# Side-chain replacements in a minibinder directed at EthD

The binder covers a surface of the bacterial ethyl tert-butyl ether degradation protein EthD that is built from helices, an adjoining loop and a strand. Phenylalanine, methionine and isoleucine side chains lie there alongside several acidic residues.

Target sequence: MIRLTILYPNTEGATFDLDYYLNTHVPLSKKLQGDAVKSFTADYGIGTGIPDQKPPYLLIANLVYESMDAFIEAFMPHMEVLQGDIPKYTNVEPVIQFSEIKLD

Starting minibinder, 74 residues: MKLSRRTLIRIARFILEILIVMKKLDEKLYKKALKMAKKLFPKDKLIQKVAKIISKEPKEGETADEIVERVLNQ

Co-folded model of the target and the binder:
Amino acid sequence: MIRLTILYPNTEGATFDLDYYLNTHVPLSKKLQGDAVKSFTADYGIGTGIPDQKPPYLLIANLVYESMDAFIEAFMPHMEVLQGDIPKYTNVEPVIQFSEIKLD
Amino acid sequence: MKLSRRTLIRIARFILEILIVMKKLDEKLYKKALKMAKKLFPKDKLIQKVAKIISKEPKEGETADEIVERVLNQ
């Protein structure tokens, strides 16, 4: 199984509208991609083990797909809608990583 | 749909990241993803240019960001 990790860096001036993300963007993504998304989690940054250090990421999202083929089938047709929605909730450019799940 | 230039550049980067990963994993998946990208964005110059570069043998170790920058500086 494949995990798409989406990281929103906590850069200077970064903003993140958590209510819009959770109540509008995530439901939109789930609706458009359907059953291909086996799991969708979102983690809101609270900090690190280093005193006075802000969390490096405002939010970390993880989407699970059966395979990379399942991901491209489900996500690519909706790229304009989903990427076009990003400015509605953040001014941050997300960083992405594809991972093979080795332990679940 | 009206997409900002910033959003179009982000889409092009994301497509390149997908293609680079697919090319490492499976040539058949790579060709499928490339075909989908060309079909979904037939008139976007940036996306078409980056798809052409990746299909012709990009420089070894070149990242999606570096490919996008090369196209933007042409």
């Amino acid at each position: 199984m494949i995990r798409l990790t989406i990281l929103y860096p906590n850069t200077e001036g970064a903003t993140f509208d958590l209510d819009y993300y959770l109540n509008t963007h995530v439901p939109l993504s789930k609706k458009l991609q359907g059953d291909a998304v086996k799991s969708f989690t979102a983690d809101y940054g609270i900090g690190t083990g280093i005193p006075d250090q802000k969390p490096p990421y405002l939010l970390i999202a993880n989407l699970v797909y059966e395979s990379m083929d399942a991901f491209i089938e489900a996500f690519m047709p909706h790229m304009e809608v989903l990427q076009g929605d990003i400015p509605k909730y953040t001014n941050v450019e997300p960083v992405i990583q594809f991972s093979e799940i080795k332990l679940d | 749909m009206k997409l900002s230039r910033r959003t179009l550049i982000r889409i092009a980067r994301f497509i390149l990241e997908i293609l680079i990963v697919m090319k490492k994993l499976d040539e058949k998946l790579y060709k499928k993803a490339l075909k989908m990208a060309k079909k979904l964005f037939p008139k976007d110059k940036l996306i078409q240019k980056v798809a052409k570069i990746i299909s012709k043998e990009p420089k070894e170790g070149e990242t999606a960001d570096e490919i996008v920058e090369r196209v933007l500086n042409q």

The binder's first helix runs past target Glu93, Gln83, Met79 and Phe98, while its second faces the stretch from Asp69 to Pro77. Every effect reported here rests on a computed assessment of a predicted interface, so neither structures nor outcomes are measured. Each variant makes one replacement in the running best, initially the starting design, and is compared with it.

## 1. Glu17Phe

Predicted affinity is lower with Glu17Phe, in the binder's first helix. The original glutamate rests against target Ile96, whereas the phenylalanine finds no stable partner. A nearby hydrophobic residue is apparently not enough to give an aromatic ring a useful place, and the starting design is retained.

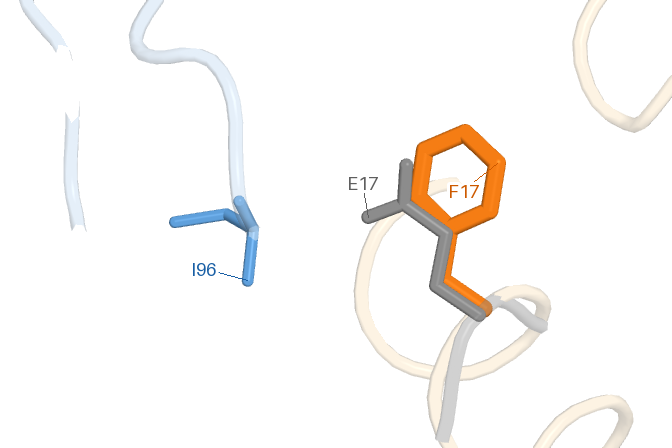
Binder Glu17Phe beside target Ile96, with the old side chain in gray, the new one in orange and the target in blue. The close-ups each come from a single predicted structure, whose polar contacts are dashed; some don't hold up in repeat predictions, and the text doesn't count them.

## 2. Lys32Tyr

Lys32Tyr, in the second helix, is predicted to be deleterious. Lysine forms salt bridges with target Asp69 and Glu73. Tyrosine preserves the packing against Ile72 and Glu73 and hydrogen-bonds to the latter, but a neutral hydroxyl probably cannot substitute for a positive charge among these carboxylates.

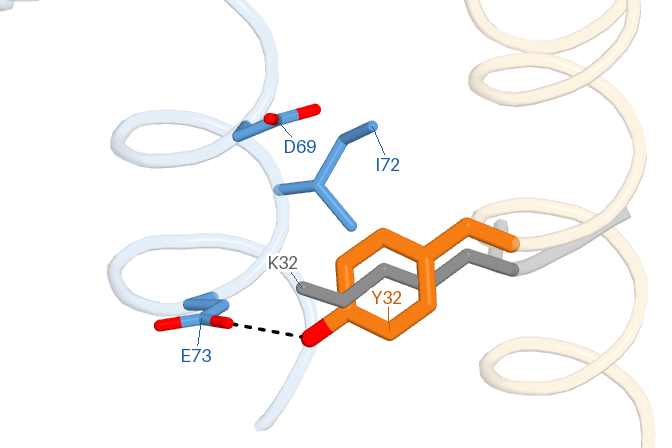
Binder Lys32Tyr with target Asp69, Ile72 and Glu73.

## 3. Glu17Gln

Glu17Gln is predicted to be neutral and is not carried forward. Glutamine leans on target Ile96 just as glutamate does. Because the two have nearly the same shape, the result suggests that the negative charge contributes little here.

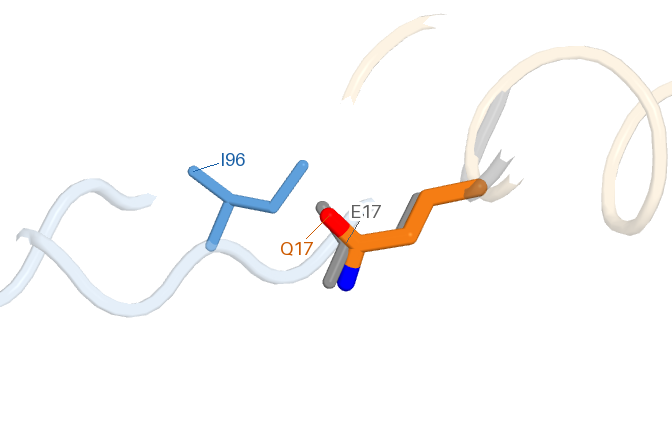
Binder Glu17Gln next to target Ile96.

## 4. Phe14Leu

The modelled interface improves with Phe14Leu, which becomes the running best. From the middle of the first helix, phenylalanine contacts target Phe71, Phe75, Met79, Gln83, Ile96 and Phe98. Leucine no longer reaches Phe71 or Phe98 but keeps the others. Elsewhere, binder Arg6 loses its packing against target Glu93, as does binder Ile11 against Glu80.

Lost contacts do not themselves explain a gain. One possibility is that the smaller side chain, still hydrophobic, lets the helix sit more comfortably on this largely nonpolar patch.

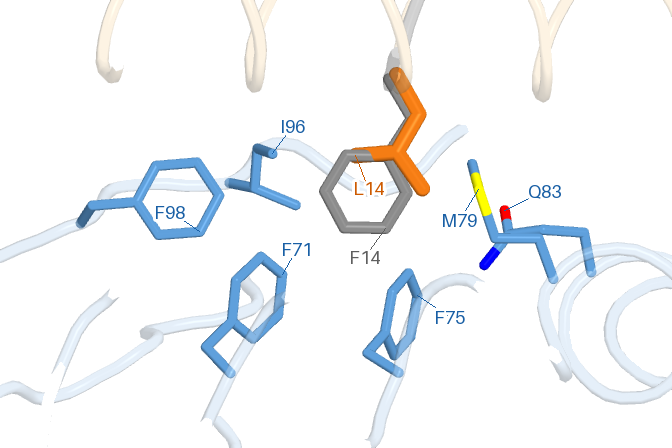
Binder Phe14Leu among target Phe71, Phe75, Met79, Gln83, Ile96 and Phe98.

## 5. Thr7Leu

Thr7Leu leaves predicted affinity essentially unchanged, so threonine stays. This residue, early in the first helix, touches target Gln83, and leucine extends the contact to Gly84. Binder Leu25 and Leu29 also meet target Met68, but binder Arg6 loses its hydrogen bond to the backbone of target Asn91. The gains and losses may offset each other.

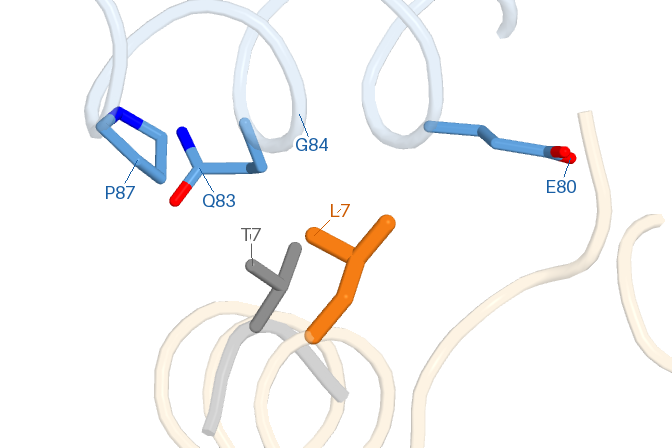
Binder Thr7Leu with target Glu80, Gln83, Gly84 and Pro87.

## 6. Ala33Tyr

With Ala33Tyr, the modelled interface deteriorates sharply. Alanine, in the second helix, sits against target Ile72. Tyrosine keeps that contact and adds hydrogen bonds to Asp69 and Glu73, yet binder Val21 parts from target Phe98 and binder Lys32 from Ile72. The large ring probably disturbs the fit of both helices more than its new bonds can repay.

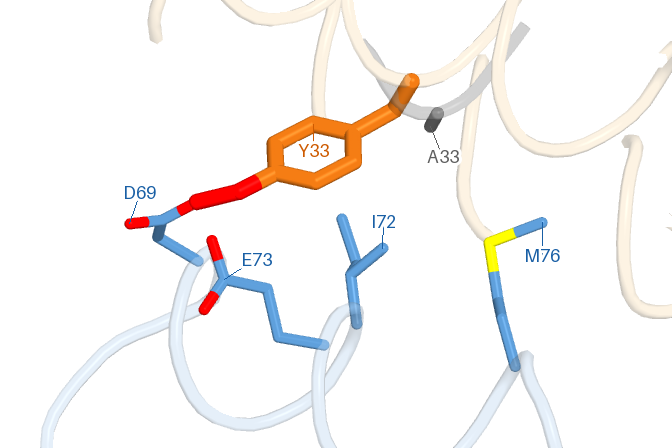
Binder Ala33Tyr with target Asp69, Ile72, Glu73 and Met76.

## 7. Leu14Asn

Leu14Asn lowers predicted affinity. Where leucine fits against target Phe75, Met79, Gln83 and Ile96, asparagine loses Phe75 and only grazes the rest. The two side chains are broadly similar in shape, so the likely cause is a polar amide that is poorly matched to these mostly hydrophobic neighbours.

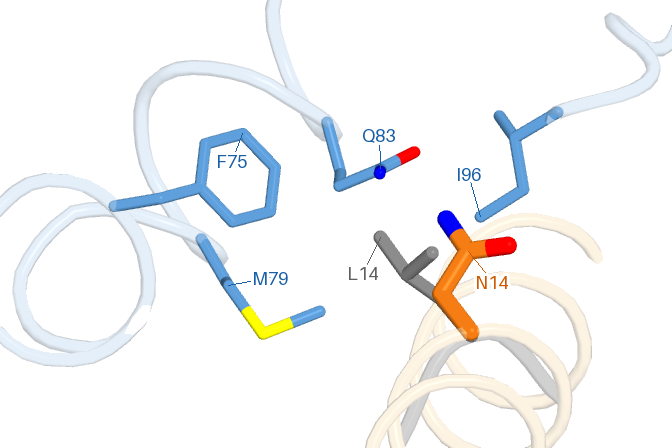
Binder Leu14Asn among target Phe75, Met79, Gln83 and Ile96.

## 8. Glu17Phe

Glu17Phe, now made in the design carrying Leu14, is predicted to be strongly deleterious. This time the ring retains the glutamate's contact with target Ile96 and also reaches Phe98, while binder Lys32 loses touch with target Ile72. These contacts do not account for so large a penalty, although phenylalanine is disfavored in both backgrounds.

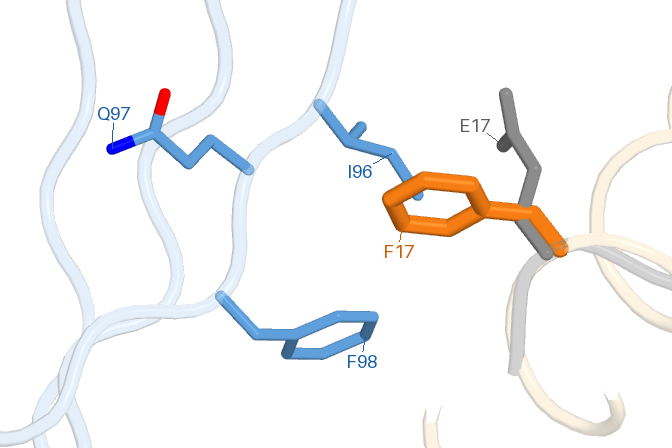
Binder Glu17Phe beside target Ile96, Gln97 and Phe98.

## 9. Leu29Phe

The modelled interface is about as good with Leu29Phe as without it, and leucine is kept. This second-helix residue exchanges target Asp69 for Met68, seemingly a better partner for a nonpolar side chain. Binder Met22, Leu25 and Ala33 gain contacts with target Phe71, Met68 and Met76, respectively. The position appears to tolerate a ring without profiting from the extra packing.

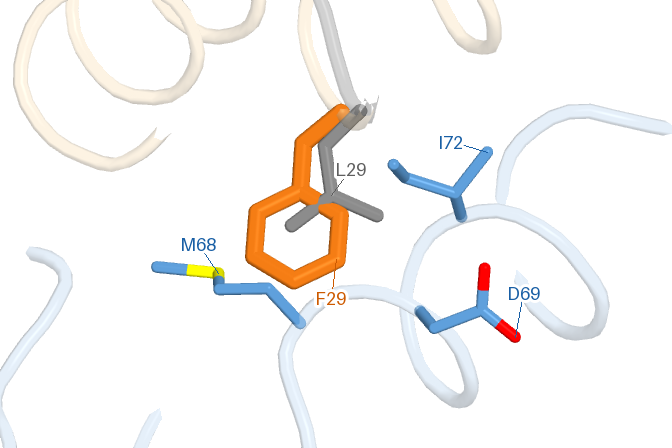
Binder Leu29Phe with target Met68, Asp69 and Ile72.

## 10. Arg10Phe

For Arg10Phe, in the first helix, predicted affinity is lower. Arginine lies against target Ile86 and forms a salt bridge with Glu93; phenylalanine instead touches Gln83, Glu93 and Pro94. Binder Arg6 also loses its bridge to Glu93, although binder Arg13 gains one. The new packing seems insufficient to make up for the disrupted charge pairing.

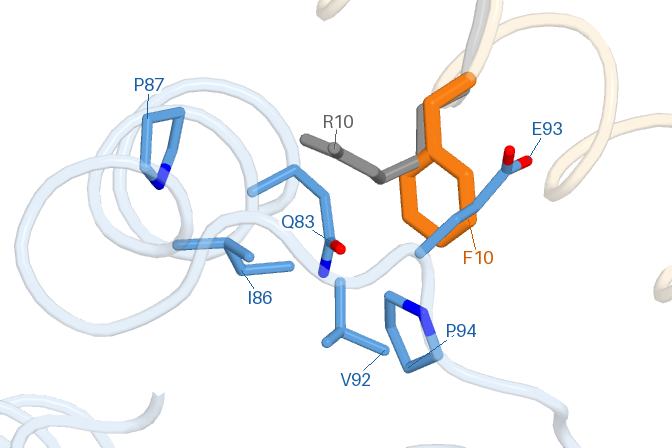
Binder Arg10Phe with target Gln83, Ile86, Pro87, Val92, Glu93 and Pro94.

## 11. Leu14Ser

Leu14Ser is predicted to be deleterious. Serine hydrogen-bonds to target Gln83 but gives up leucine's packing, including that against Phe75, Met79 and Ile96. Binder Thr7 and Ile18 also lose their contacts with target Gln83 and Phe98, respectively. Together with the asparagine variant, this suggests that nonpolar coverage matters more here than a hydrogen bond.

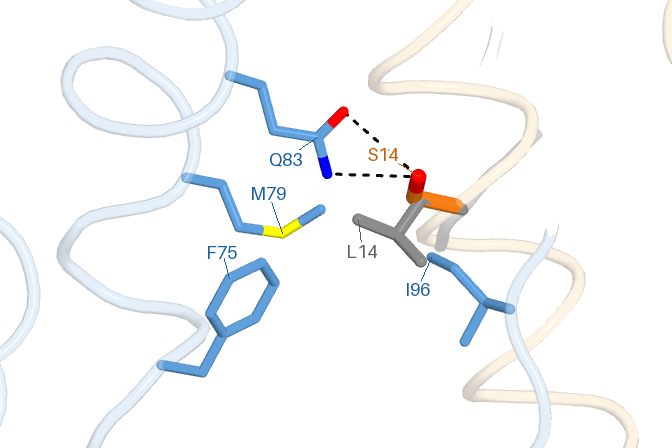
Binder Leu14Ser among target Phe75, Met79, Gln83 and Ile96.

## 12. Arg10Val

Predicted affinity is much lower with Arg10Val. Arginine's contact with target Ile86 and its salt bridge to Glu93 disappear, and valine merely brushes Gln83 and Glu93. Binder Arg13 again pairs with Glu93, but binder Arg6 loses both its own bridge and its hydrogen bond to the target Asn91 backbone. Valine may fare worse than phenylalanine because it lacks reach as well as charge.

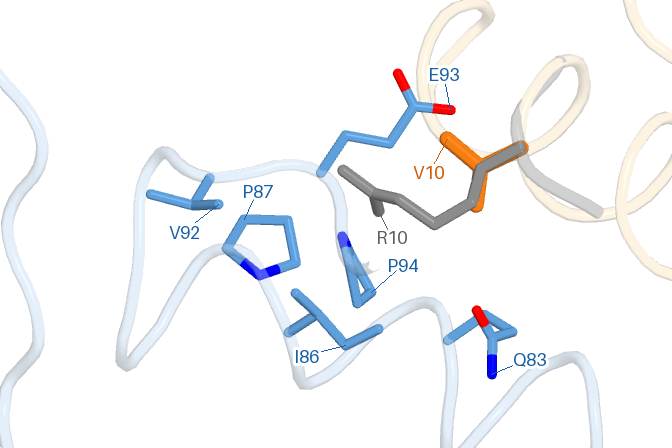
Binder Arg10Val with target Gln83, Ile86, Pro87, Val92, Glu93 and Pro94.

## 13. Ala33Glu

Ala33Glu causes the modelled interface to deteriorate markedly. Glutamate still touches target Ile72, but it brings a negative charge close to Asp69. Binder Lys32 loses its packing against target Ile72 and Glu73, and binder Leu40 separates from Pro77. Repulsion plausibly adds to the crowding already suggested by the uncharged tyrosine.

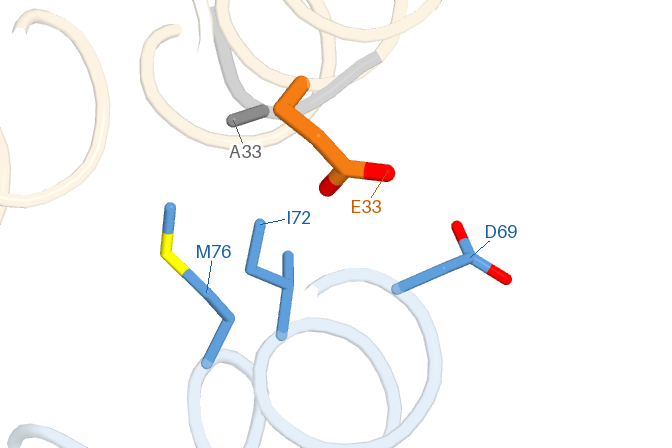
Binder Ala33Glu with target Asp69, Ile72 and Met76.

## 14. Met1His

Met1His is predicted to be beneficial and joins Phe14Leu in the running best. At the binder's N-terminus, methionine and histidine alike make only glancing contact with target Glu80. No other contact changes, so the interface offers no evident explanation for the gain.

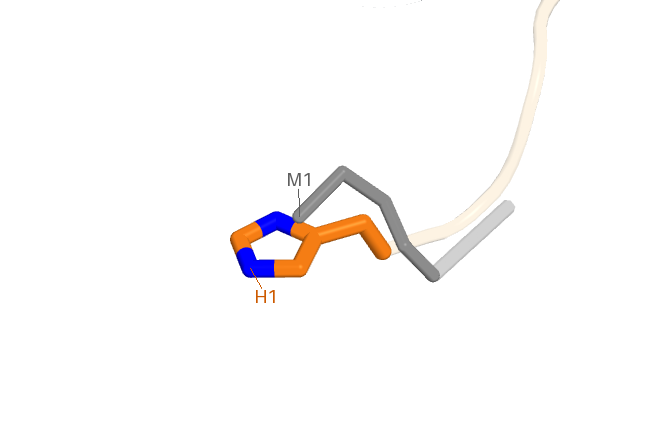
Binder Met1His, with no target residue near enough to be drawn.

## 15. Pro58Leu

Pro58Leu lowers predicted affinity relative to the design carrying His1 and Leu14. Neither side chain makes lasting contact with the target from this binder loop, which leaves the result unexplained by contacts. Proline restricts the backbone, so an indirect effect on the binder's conformation is possible.

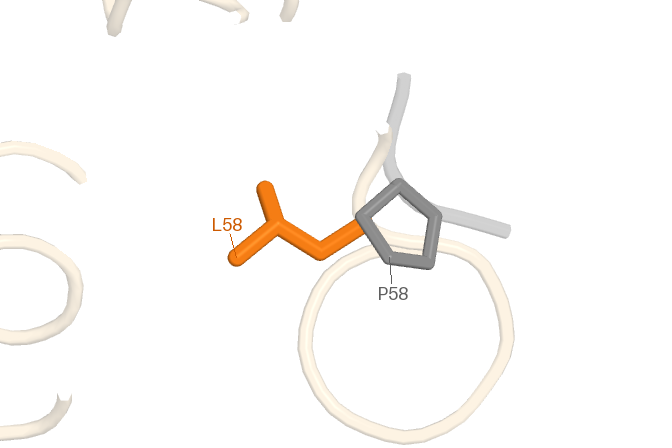
Binder Pro58Leu, with no target residue close enough to appear.

## 16. Arg13Tyr

A large fall in predicted affinity accompanies Arg13Tyr. In the running best, this first-helix arginine forms a salt bridge with target Glu93, whereas tyrosine holds no consistent contact with the target. As at binder position 10, a long, positively charged side chain appears well suited to this acidic loop residue.

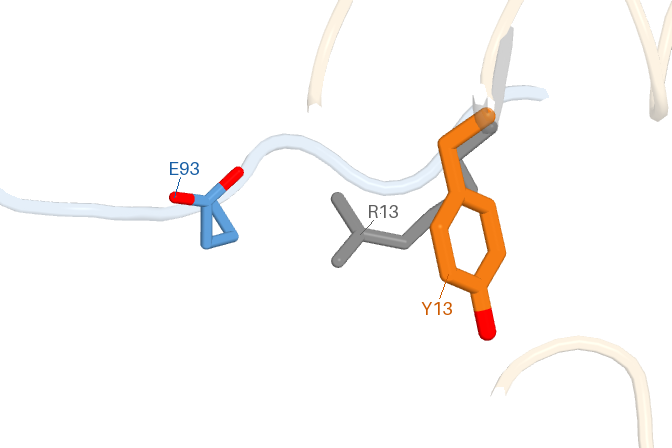
Binder Arg13Tyr beside target Glu93.

## 17. Ala33Leu

Ala33Leu is predicted to be highly deleterious. Leucine keeps alanine's contact with target Ile72 and adds Met76, but the surrounding packing shifts. Binder Ile18 trades target Phe75 for Ile72, binder Val21 loses Phe98, and binder Met36 loses Pro77. Since aromatic, acidic and aliphatic replacements all carry large penalties, size is the most likely common cause.

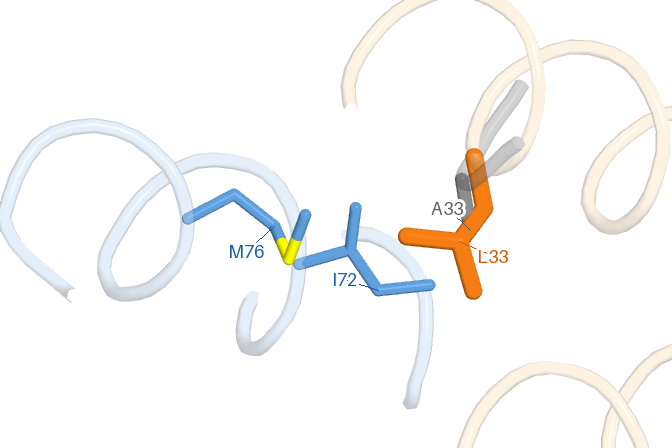
Binder Ala33Leu with target Ile72 and Met76.

## 18. Ile15Trp

The modelled interface deteriorates greatly with Ile15Trp. Isoleucine, in the first helix, rests on target Met79, while tryptophan contacts Met76 instead. Binder Arg10 gains a hydrogen bond to the target Gln83 backbone, which evidently does not compensate. The bulky indole may be unable to occupy the space that isoleucine fills.

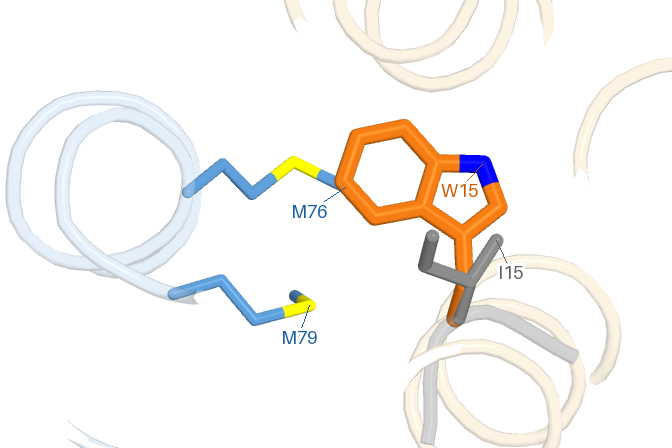
Binder Ile15Trp with target Met76 and Met79.

## The resulting design and the target's preferences

The best design overall carries Phe14Leu and Met1His. Its predicted affinity is higher than that of the starting design, and its interface is modelled with confidence.

Final sequence: HKLSRRTLIRIARLILEILIVMKKLDEKLYKKALKMAKKLFPKDKLIQKVAKIISKEPKEGETADEIVERVLNQ

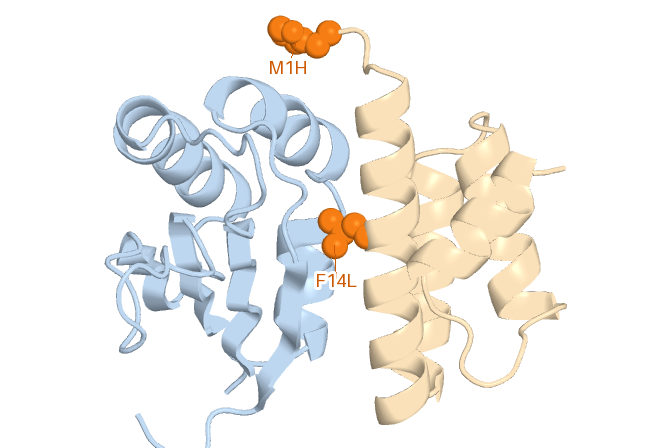
The whole final complex, with the target in pale blue, the binder in pale orange and the side chains introduced by Met1His and Phe14Leu as orange spheres.

The predictions favor a hydrophobic face on the first helix, with binder Ile11, Leu14, Ile15, Ile18 and Val21 covering target Phe71, Phe75, Met79, Ile96 and Phe98. Position 14 does best with a medium-sized nonpolar side chain, leucine outperforming phenylalanine, asparagine and serine. On the second helix, the small Ala33 is preferred against target Ile72, while binder Met36 and Leu40, which are not varied, cover Met76 and Pro77.

Around this core, the predictions favor long, positively charged side chains: binder Arg10 and Arg13 alongside Arg6 at target Glu93, and binder Lys32 at target Asp69 and Glu73. Binder His1 and Pro58 are also preferred, for reasons the contacts do not reveal, and positions 7, 17 and 29 tolerate leucine, glutamine and phenylalanine, respectively. The changes to avoid, according to the models, are removing the positive charges, making position 14 polar, enlarging Ala33, and placing tryptophan at 15 or phenylalanine at 17, even where the larger side chain makes additional contacts.